Interviewer: What is the target?

Designer: A bacterial transcriptional regulator of the XRE family. The binder is a nanobody. Nothing here is measured: the structures and all effects on binding are computed.

Interviewer: The target sequence is MTAEPEERAEAQSTERNHGPQPIAALLERHGLKPSQLVEASGEQLTHKMVARAVKGRELTANVRGKVLRALNAASGESYAERDLFTYTPRS

The starting nanobody, numbered sequentially along its chain, is QVQLVESGGGLVQPGGRLRLSCAASGFTGIFGRMQWYRQSPGTERELVAAIRGIFGRTDYGDSVKGRFTISRDNAKTTVYLEMNSLKPEDTATYYCSADWLGKTYWGRGTQVTVSS

A model of the two together, with the target as the first chain:
């Protein structure tokens, strides 16, 4: 049997999952909690978006940008998207 | 619309002090890099002080270290520069700068003149 119904539904309901992402290590390096990215964000960034970023659920370009800007604001650094994420999203 | 407005400049004697303010209107937060630069005619703009990140890390130019202090009030979205032991060489236009949502913004500047 290929996929169970639950596994197929999860795959159909989410975009690709790339596993843990480099942003997780950056948060640890800076002593930052996900909630502090939300706090530092100047735009609509949610806790769920940050959790997805860390776990590797594929994000849209818009959400990746929000996460990047929040991390740079919170850490005070100038990271690029490739420092946070390993993937190029499928359209 | 977003805007940085500096205030607090003026004429002061050597050894005096001034406090500059930078009001960041339209910004929803100032945790990114906030900076003071200064420029005298015929010179390049130089970094004076910076404060950045949620933990408020600070950096200072060598010529002002120990005399100037940068701080911020997140509730008022305002950044300050406390300038002590002012010298004639501190005479310049002082500019506030902010990195916000991936873009760098500049204020119009405030003049500081240190002269006897």
């Amino acid at each position: 049997m290929t996929a169970e119904p639950e596994e197929r539904a999860e795959a159909q309901s989410t975009e690709r999952n790339h596993g843990p992402q480099p942003i997780a290590a950056l948060l640890e390096r800076h002593g930052l909690k996900p909630s502090q990215l939300v706090e530092a964000s100047g735009e609509q960034l949610t806790h769920k978006m940050v959790a997805r970023a860390v776990k590797g659920r594929e994000l849209t370009a818009n959400v990746r940008g929000k996460v990047l800007r929040a991390l740079n604001a919170a850490s005070g650094e100038s990271y690029a998207e490739r420092d946070l994420f390993t993937y190029t999203p499928r359209s | 619309q977003v805007q940085l407005v500096e205030s607090g400049g003026g004429l002061v004697q050597p050894g005096g002090r001034l406090r500059l303010s930078c009001a960041a209107s339209g910004f929803t937060g100032i945790f990114g890099r906030m900076q003071w630069y200064r420029q005298s005619p015929g010179t390049e703009r130089e970094l004076v002080a910076a404060i950045r990140g949620i933990f408020g890390r600070t950096d200072y130019g060598d010529s002002v270290k120990g005399r100037f202090t940068i701080s911020r009030d997140n509730a008022k979205t305002t950044v300050y520069l406390e300038m002590n032991s002012l010298k004639p060489e501190d005479t310049a236009t002082y500019y506030c700068s902010a990195d916000w949502l991936g873009k760098t913004y500049w204020g119009r500047g405030t003049q500081v003149t240190v002269s006897s």

Where is the site?

Designer: It spans target helices and loops around residues 30–43 and 69–77. From the binder's CDR1, Thr28 hydrogen-bonds to Gly42's backbone and Phe31 rests on Ala40. From CDR2, Arg52 and Arg57 reach the stretch from Ser75 to Glu77, Ile54 lies against Gln36 and Ala74, and Phe55 meets Leu32. CDR3's Leu101 covers Gly42 and Glu43.

Interviewer: What's the binding verdict on F31R+R52N+G53H?

Designer: Unfavorable: much weaker predicted binding, with no reliable pose. The binder gives up Phe31's contact with Ala40 and Arg52's hydrogen bond to Gly76. Gly53 lies beside target residues 73–76, where histidine may not fit. The starting design remains the current lead.

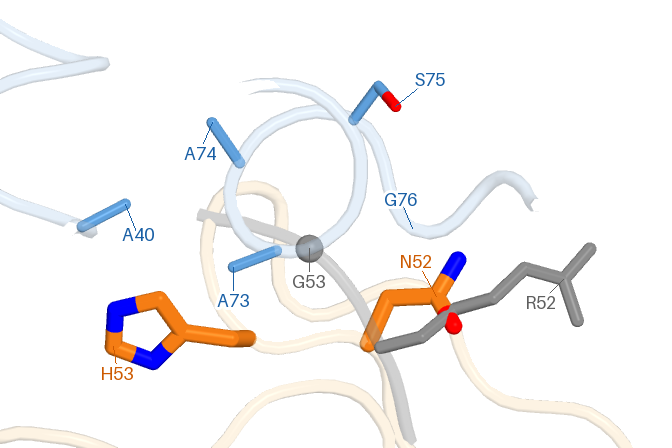
G53H and R52N overlaid on the earlier pose near target Ala73 to Gly76, with old side chains gray, new ones orange and target residues blue. Each close-up shows one of several predicted models, with close polar atoms joined by dashes; only those that persist from model to model count as bonds in the text.

Interviewer: True or false: R52E+L101F would boost affinity.

Designer: False; predicted affinity plunges, and no dependable pose emerges. Glutamate replaces the arginine that bonded to Gly76, plausibly repelling the target's nearby Glu77. Phenylalanine also adds bulk where leucine met Gly42 and Glu43, so either substitution could matter.

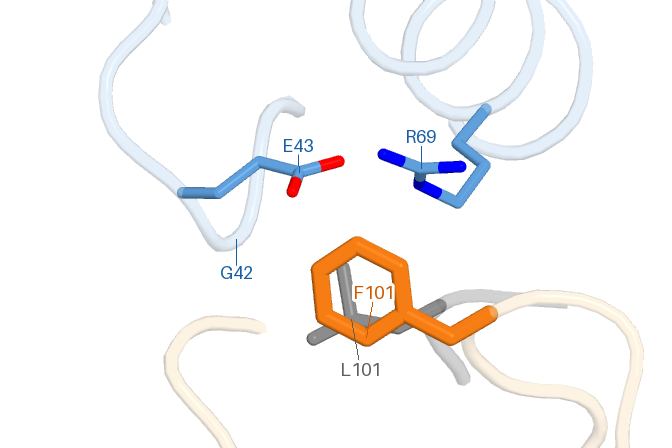
L101F overlaid on the earlier pose near target Gly42, Glu43 and Arg69.

Interviewer: Which way does I30F+T104E shift affinity?

Designer: Upward in the prediction, making this the current lead. Ile30 had no stable contact, whereas Phe30 lies against the target's Ala40 and forms a backbone-to-backbone hydrogen bond with it. Binder Arg33 also gains a bond to Gly76, and Ile54 reaches Leu32. Position 104 makes no lasting contact either way, so I suspect the ring, which suits a small nonpolar alanine.

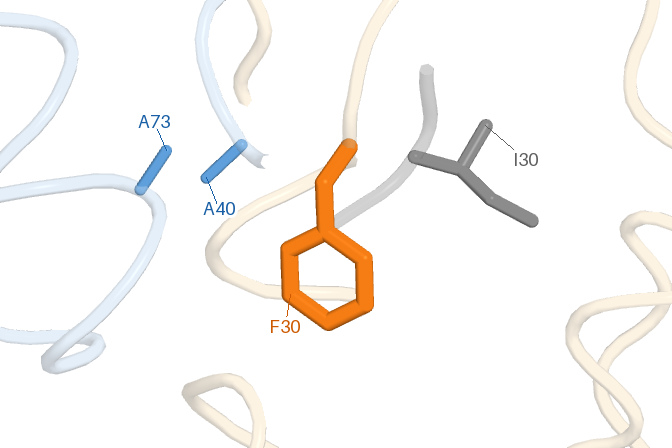
I30F beside target Ala40 and Ala73.

Interviewer: What impact does G29D+G32A+R33G have on binding strength?

Designer: Predicted strength falls sharply, and the placement becomes uncertain. Arg33's bond to the target's Gly76 is sacrificed. Both binder glycines only brushed the target, but they may provide clearance or let CDR1 bend.

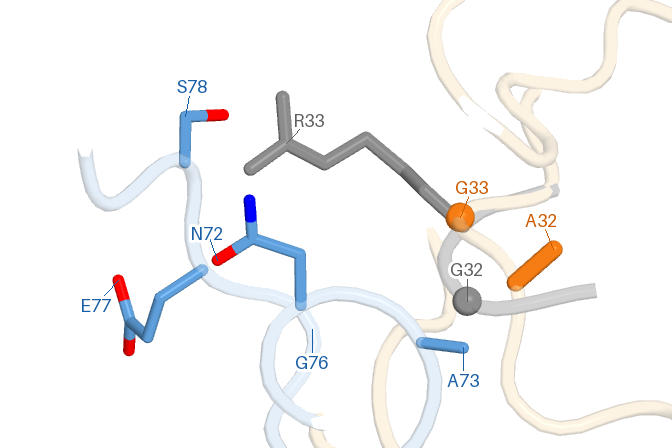
R33G and G32A overlaid on the earlier pose near target Asn72, Ala73 and Gly76.

Interviewer: Is the T28Q+F30H+F31W variant going to bind worse?

Designer: No, about equally in the model, so the current lead stays. His30 keeps phenylalanine's packing and backbone bond with Ala40, suggesting another flat ring can serve. Trp31 only grazes Ala73, as Phe31 did. Gln28 drops threonine's bond to Gly42, and Arg33 loses its bond to Gly76, with no evident net cost.

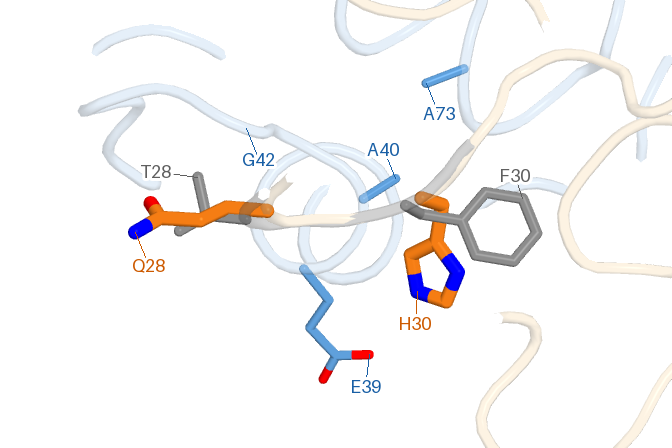
F30H and T28Q near target Ala40, Gly42 and Ala73.

Interviewer: What's the verdict on F31I+F55Y?

Designer: Favorable: stronger predicted binding, and it becomes the current lead. Tyr55 trades packing on the target's Gly31 and Leu32 for hydrogen bonds to Gly31's backbone and Gln36. Ile31 makes no persistent contact, but neighboring Phe30 now reaches Ala73 too. Those gains may outweigh losing the Arg33 bond to Gly76 and Leu101's contact with Gly42.

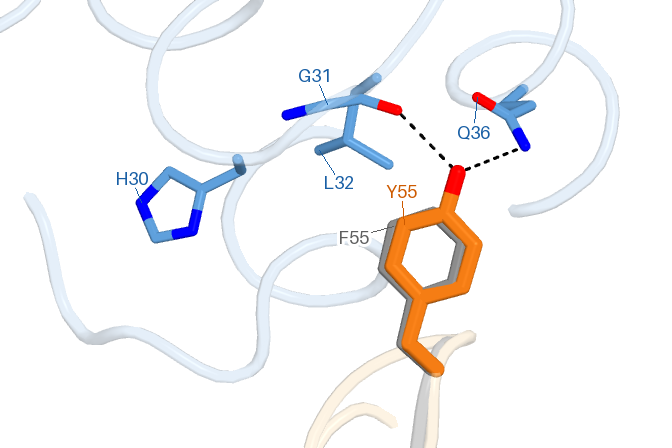
F55Y beside target Gly31, Leu32 and Gln36.

Interviewer: True or false: Y55F+W100H+L101Q would raise affinity.

Designer: True, computed affinity goes up, and this takes over as the current lead. Phe55 surrenders tyrosine's hydrogen bonds and settles back on Gly31 and Leu32. Gln101 keeps leucine's contact with the target's Arg69 but leaves Glu43; a polar side chain may suit those charged surroundings. Position 100 has no stable contact before or after. The contacts don't clearly explain the gain.

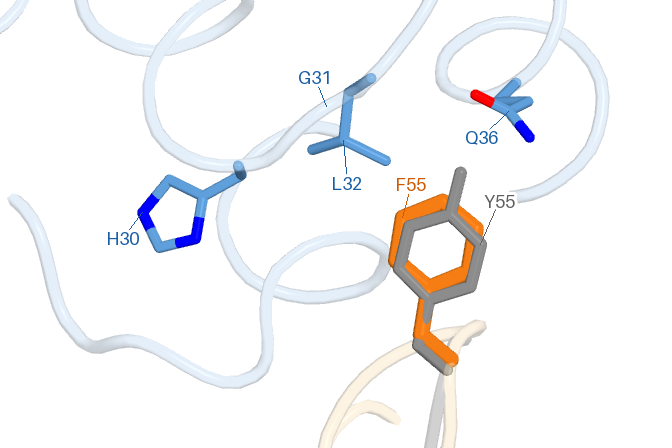
Y55F beside target Gly31, Leu32 and Gln36.

Interviewer: Predict the direction for F30P+F55W.

Designer: Downward; affinity likely drops a long way. Pro30 still touches Ala40 but loses Ala73 and the backbone bond, consistent with proline lacking an amide hydrogen. Trp55 leaves Gly31 and Leu32, instead meeting Gln36 and bonding to the backbone of the target's His30.

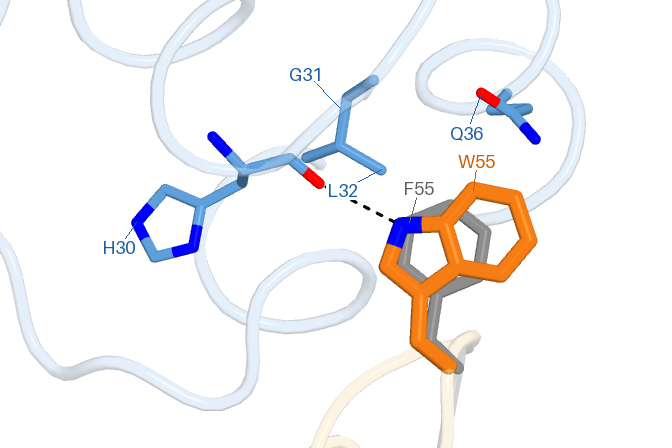
F55W among target His30, Gly31, Leu32 and Gln36.

Interviewer: How does I54A+H100W affect binding strength?

Designer: It decreases greatly in the prediction, leaving no trustworthy pose. Earlier leads tolerated Trp100, so suspicion falls on Ala54. Isoleucine spanned the target's Leu32, Gln36 and Ala74, and a methyl group probably cannot fill that space.

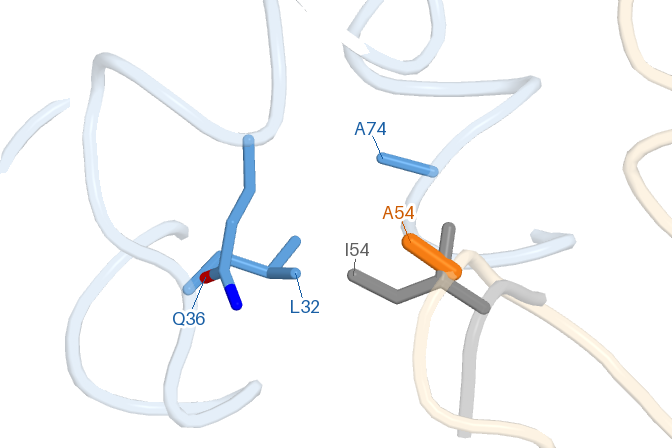
I54A beside target Leu32, Gln36 and Ala74.

Interviewer: Will T28V+F30Y bind worse?

Designer: Yes, it is predicted to. Tyr30 retains phenylalanine's contacts with Ala40 and Ala73, backbone bond included, and Val28 sits against Gly42, which threonine by now only skimmed. The contacts leave this decline unexplained.

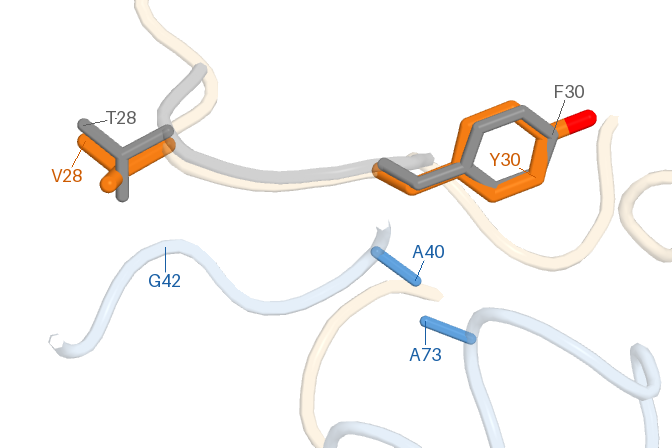
F30Y and T28V near target Ala40, Gly42 and Ala73.

Interviewer: Your verdict on F30N+G53Y?

Designer: Unfavorable: far weaker modelled binding, without a credible pose. Asparagine removes the ring that covered the target's Ala40 and Ala73, while tyrosine probably crowds the backbone around Ala74, where glycine needed little room.

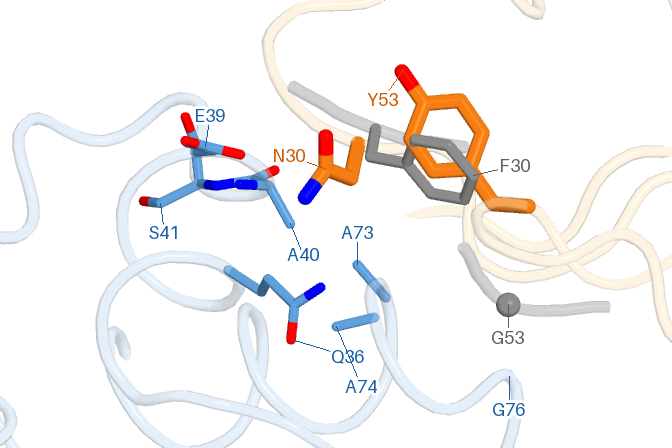
F30N and G53Y overlaid on the earlier pose near target Ala40, Ala73, Ala74 and Gly76.

Interviewer: True or false: G32D+F55L+Q101T would improve affinity.

Designer: False; predicted affinity falls steeply. Leu55 keeps the target's Gly31, but both it and Ile54 lose Leu32. Thr101 no longer holds Arg69. Asp32 presses against Asn72 and Ala73, which glycine only brushed, perhaps burying a charge without a partner.

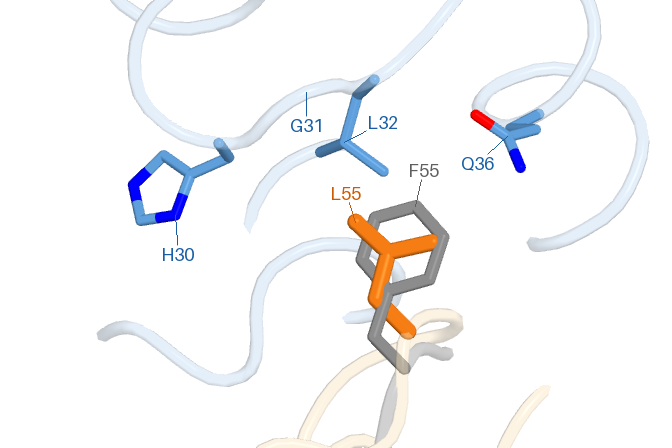
F55L near target Gly31 and Leu32.

Interviewer: Where does F30P+G53L send affinity?

Designer: Far downward in the model, with no settled pose. Proline again replaces the residue that covered Ala40 and Ala73 and bonded to Ala40's backbone. Leucine adds bulk close to target residues 73–76, a likely second problem.

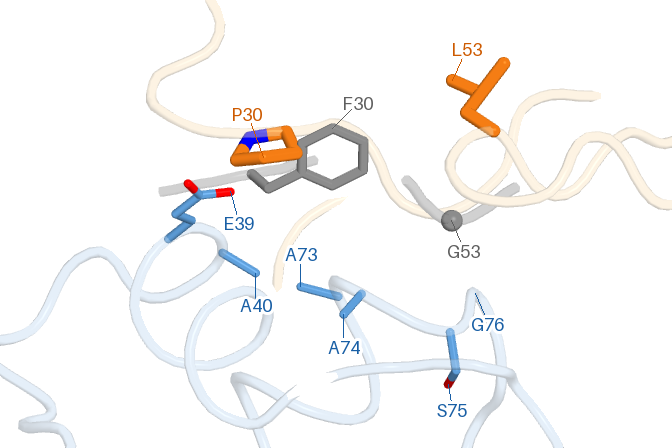
F30P and G53L near target Ala40 and Ala73 to Gly76.

Interviewer: Identify the impact of T28I+F30V+I54H.

Designer: Predicted binding strength decreases heavily, and the pose is unresolved. Thr28 had little contact to lose. However, valine has less reach than phenylalanine toward the target's alanines, and polar histidine may fit poorly where isoleucine met Leu32 and Ala74.

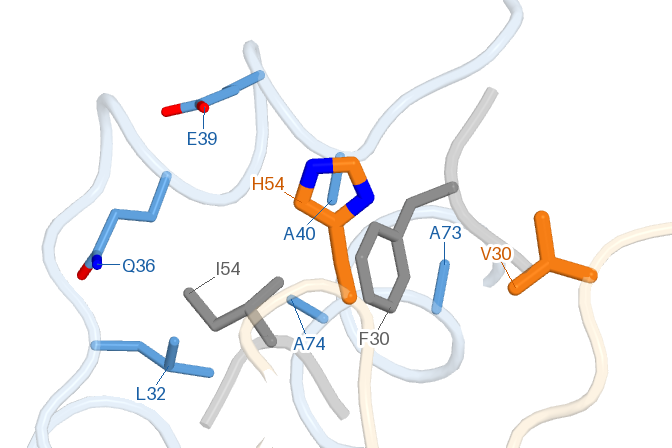
I54H and F30V near target Leu32, Gln36, Ala40, Ala73 and Ala74.

Interviewer: Is G29L+G32D going to bind worse?

Designer: Yes, much worse by prediction, with no convincing placement. Binder Gly29 skirted target residues 40–42, and Gly32 skirted Asn72, Ala73 and Gly76. Side chains here may collide with the target or distort CDR1.

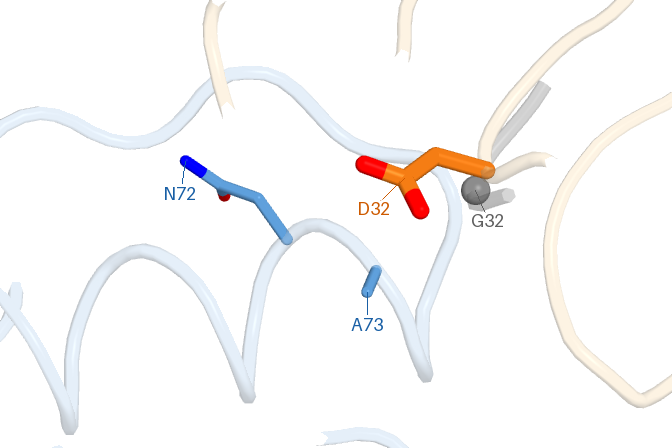
G32D beside target Asn72 and Ala73.

Interviewer: What's the verdict on I54P+F55L?

Designer: Unfavorable: predicted binding is far weaker, and the binder shifts. Pro54 loses Gln36 and the backbone bond to Ala74, moving with Leu55 toward the target's His30 and Gly31. Binder Phe30 abandons Ala40 and Ala73 for Ala74. Gln101 gains a bond to Glu39's backbone, but Arg57 approaches the target's like-charged Arg29, which probably hurts.

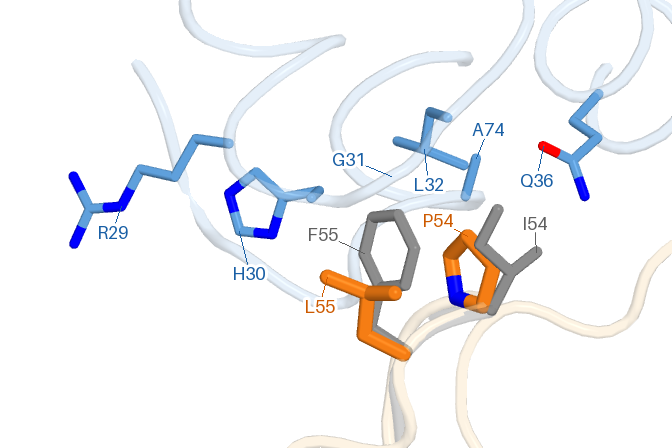
I54P and F55L near target His30, Gly31 and Leu32, with the old binder overlaid on the new pose.

Interviewer: True or false: G32D+G53A would boost affinity.

Designer: False; computed affinity drops sharply, and no reliable pose appears. Both glycines lay close to the target's Ala73 and Gly76, where even small additions may not fit. Aspartate at binder position 32 has fared badly in other variants, so alanine's share is unclear.

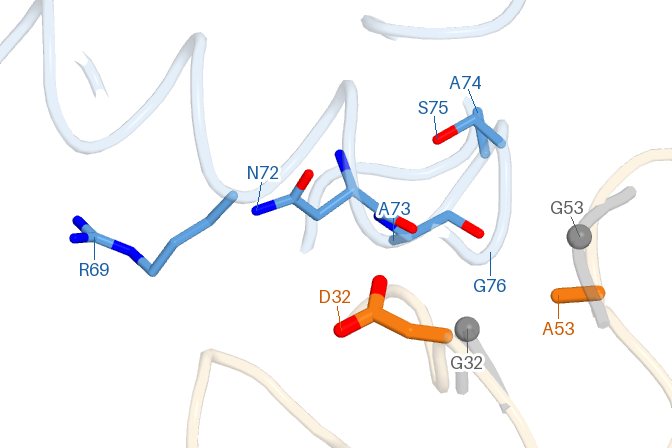
G32D and G53A overlaid on the earlier pose near target Asn72 to Gly76.

Interviewer: Which design comes out best overall?

Designer: The current lead, carrying I30F+F31I+W100H+L101Q+T104E, with position 55 back at phenylalanine. It is predicted to bind far better than the start, through a confidently modelled interface.

Its sequence is QVQLVESGGGLVQPGGRLRLSCAASGFTGFIGRMQWYRQSPGTERELVAAIRGIFGRTDYGDSVKGRFTISRDNAKTTVYLEMNSLKPEDTATYYCSADHQGKEYWGRGTQVTVSS

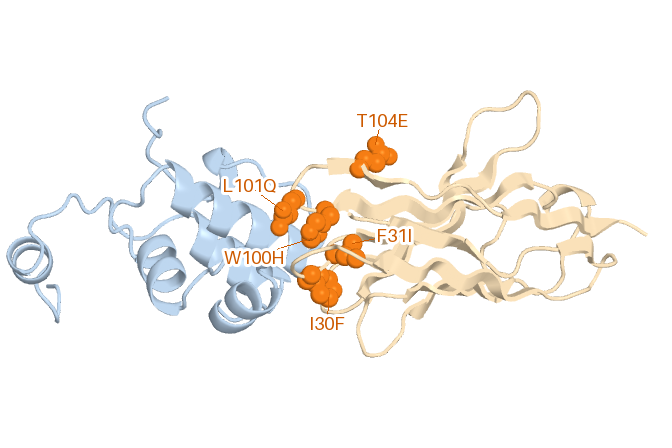
The final complex, with the target pale blue, the binder pale orange and side chains differing from the start as orange spheres.

Interviewer: What does this target want from a binder?

Designer: The predictions favor a flat ring at binder position 30, phenylalanine or perhaps histidine, over Ala40, with the backbone bond intact. They favor isoleucine at 54, spanning Leu32, Gln36 and Ala74, and phenylalanine or tyrosine at 55 beside Gly31. Arg52 and Arg57 supply positive charge for salt bridges with Glu77, while Gln101 rests against Arg69.

They argue against proline at binder positions 30 or 54, shrinking Ile54, leucine at 55, an acid at 52, and replacing the glycines at 29, 32 and 53. Because every variant combines substitutions, these preferences for individual positions remain inferences.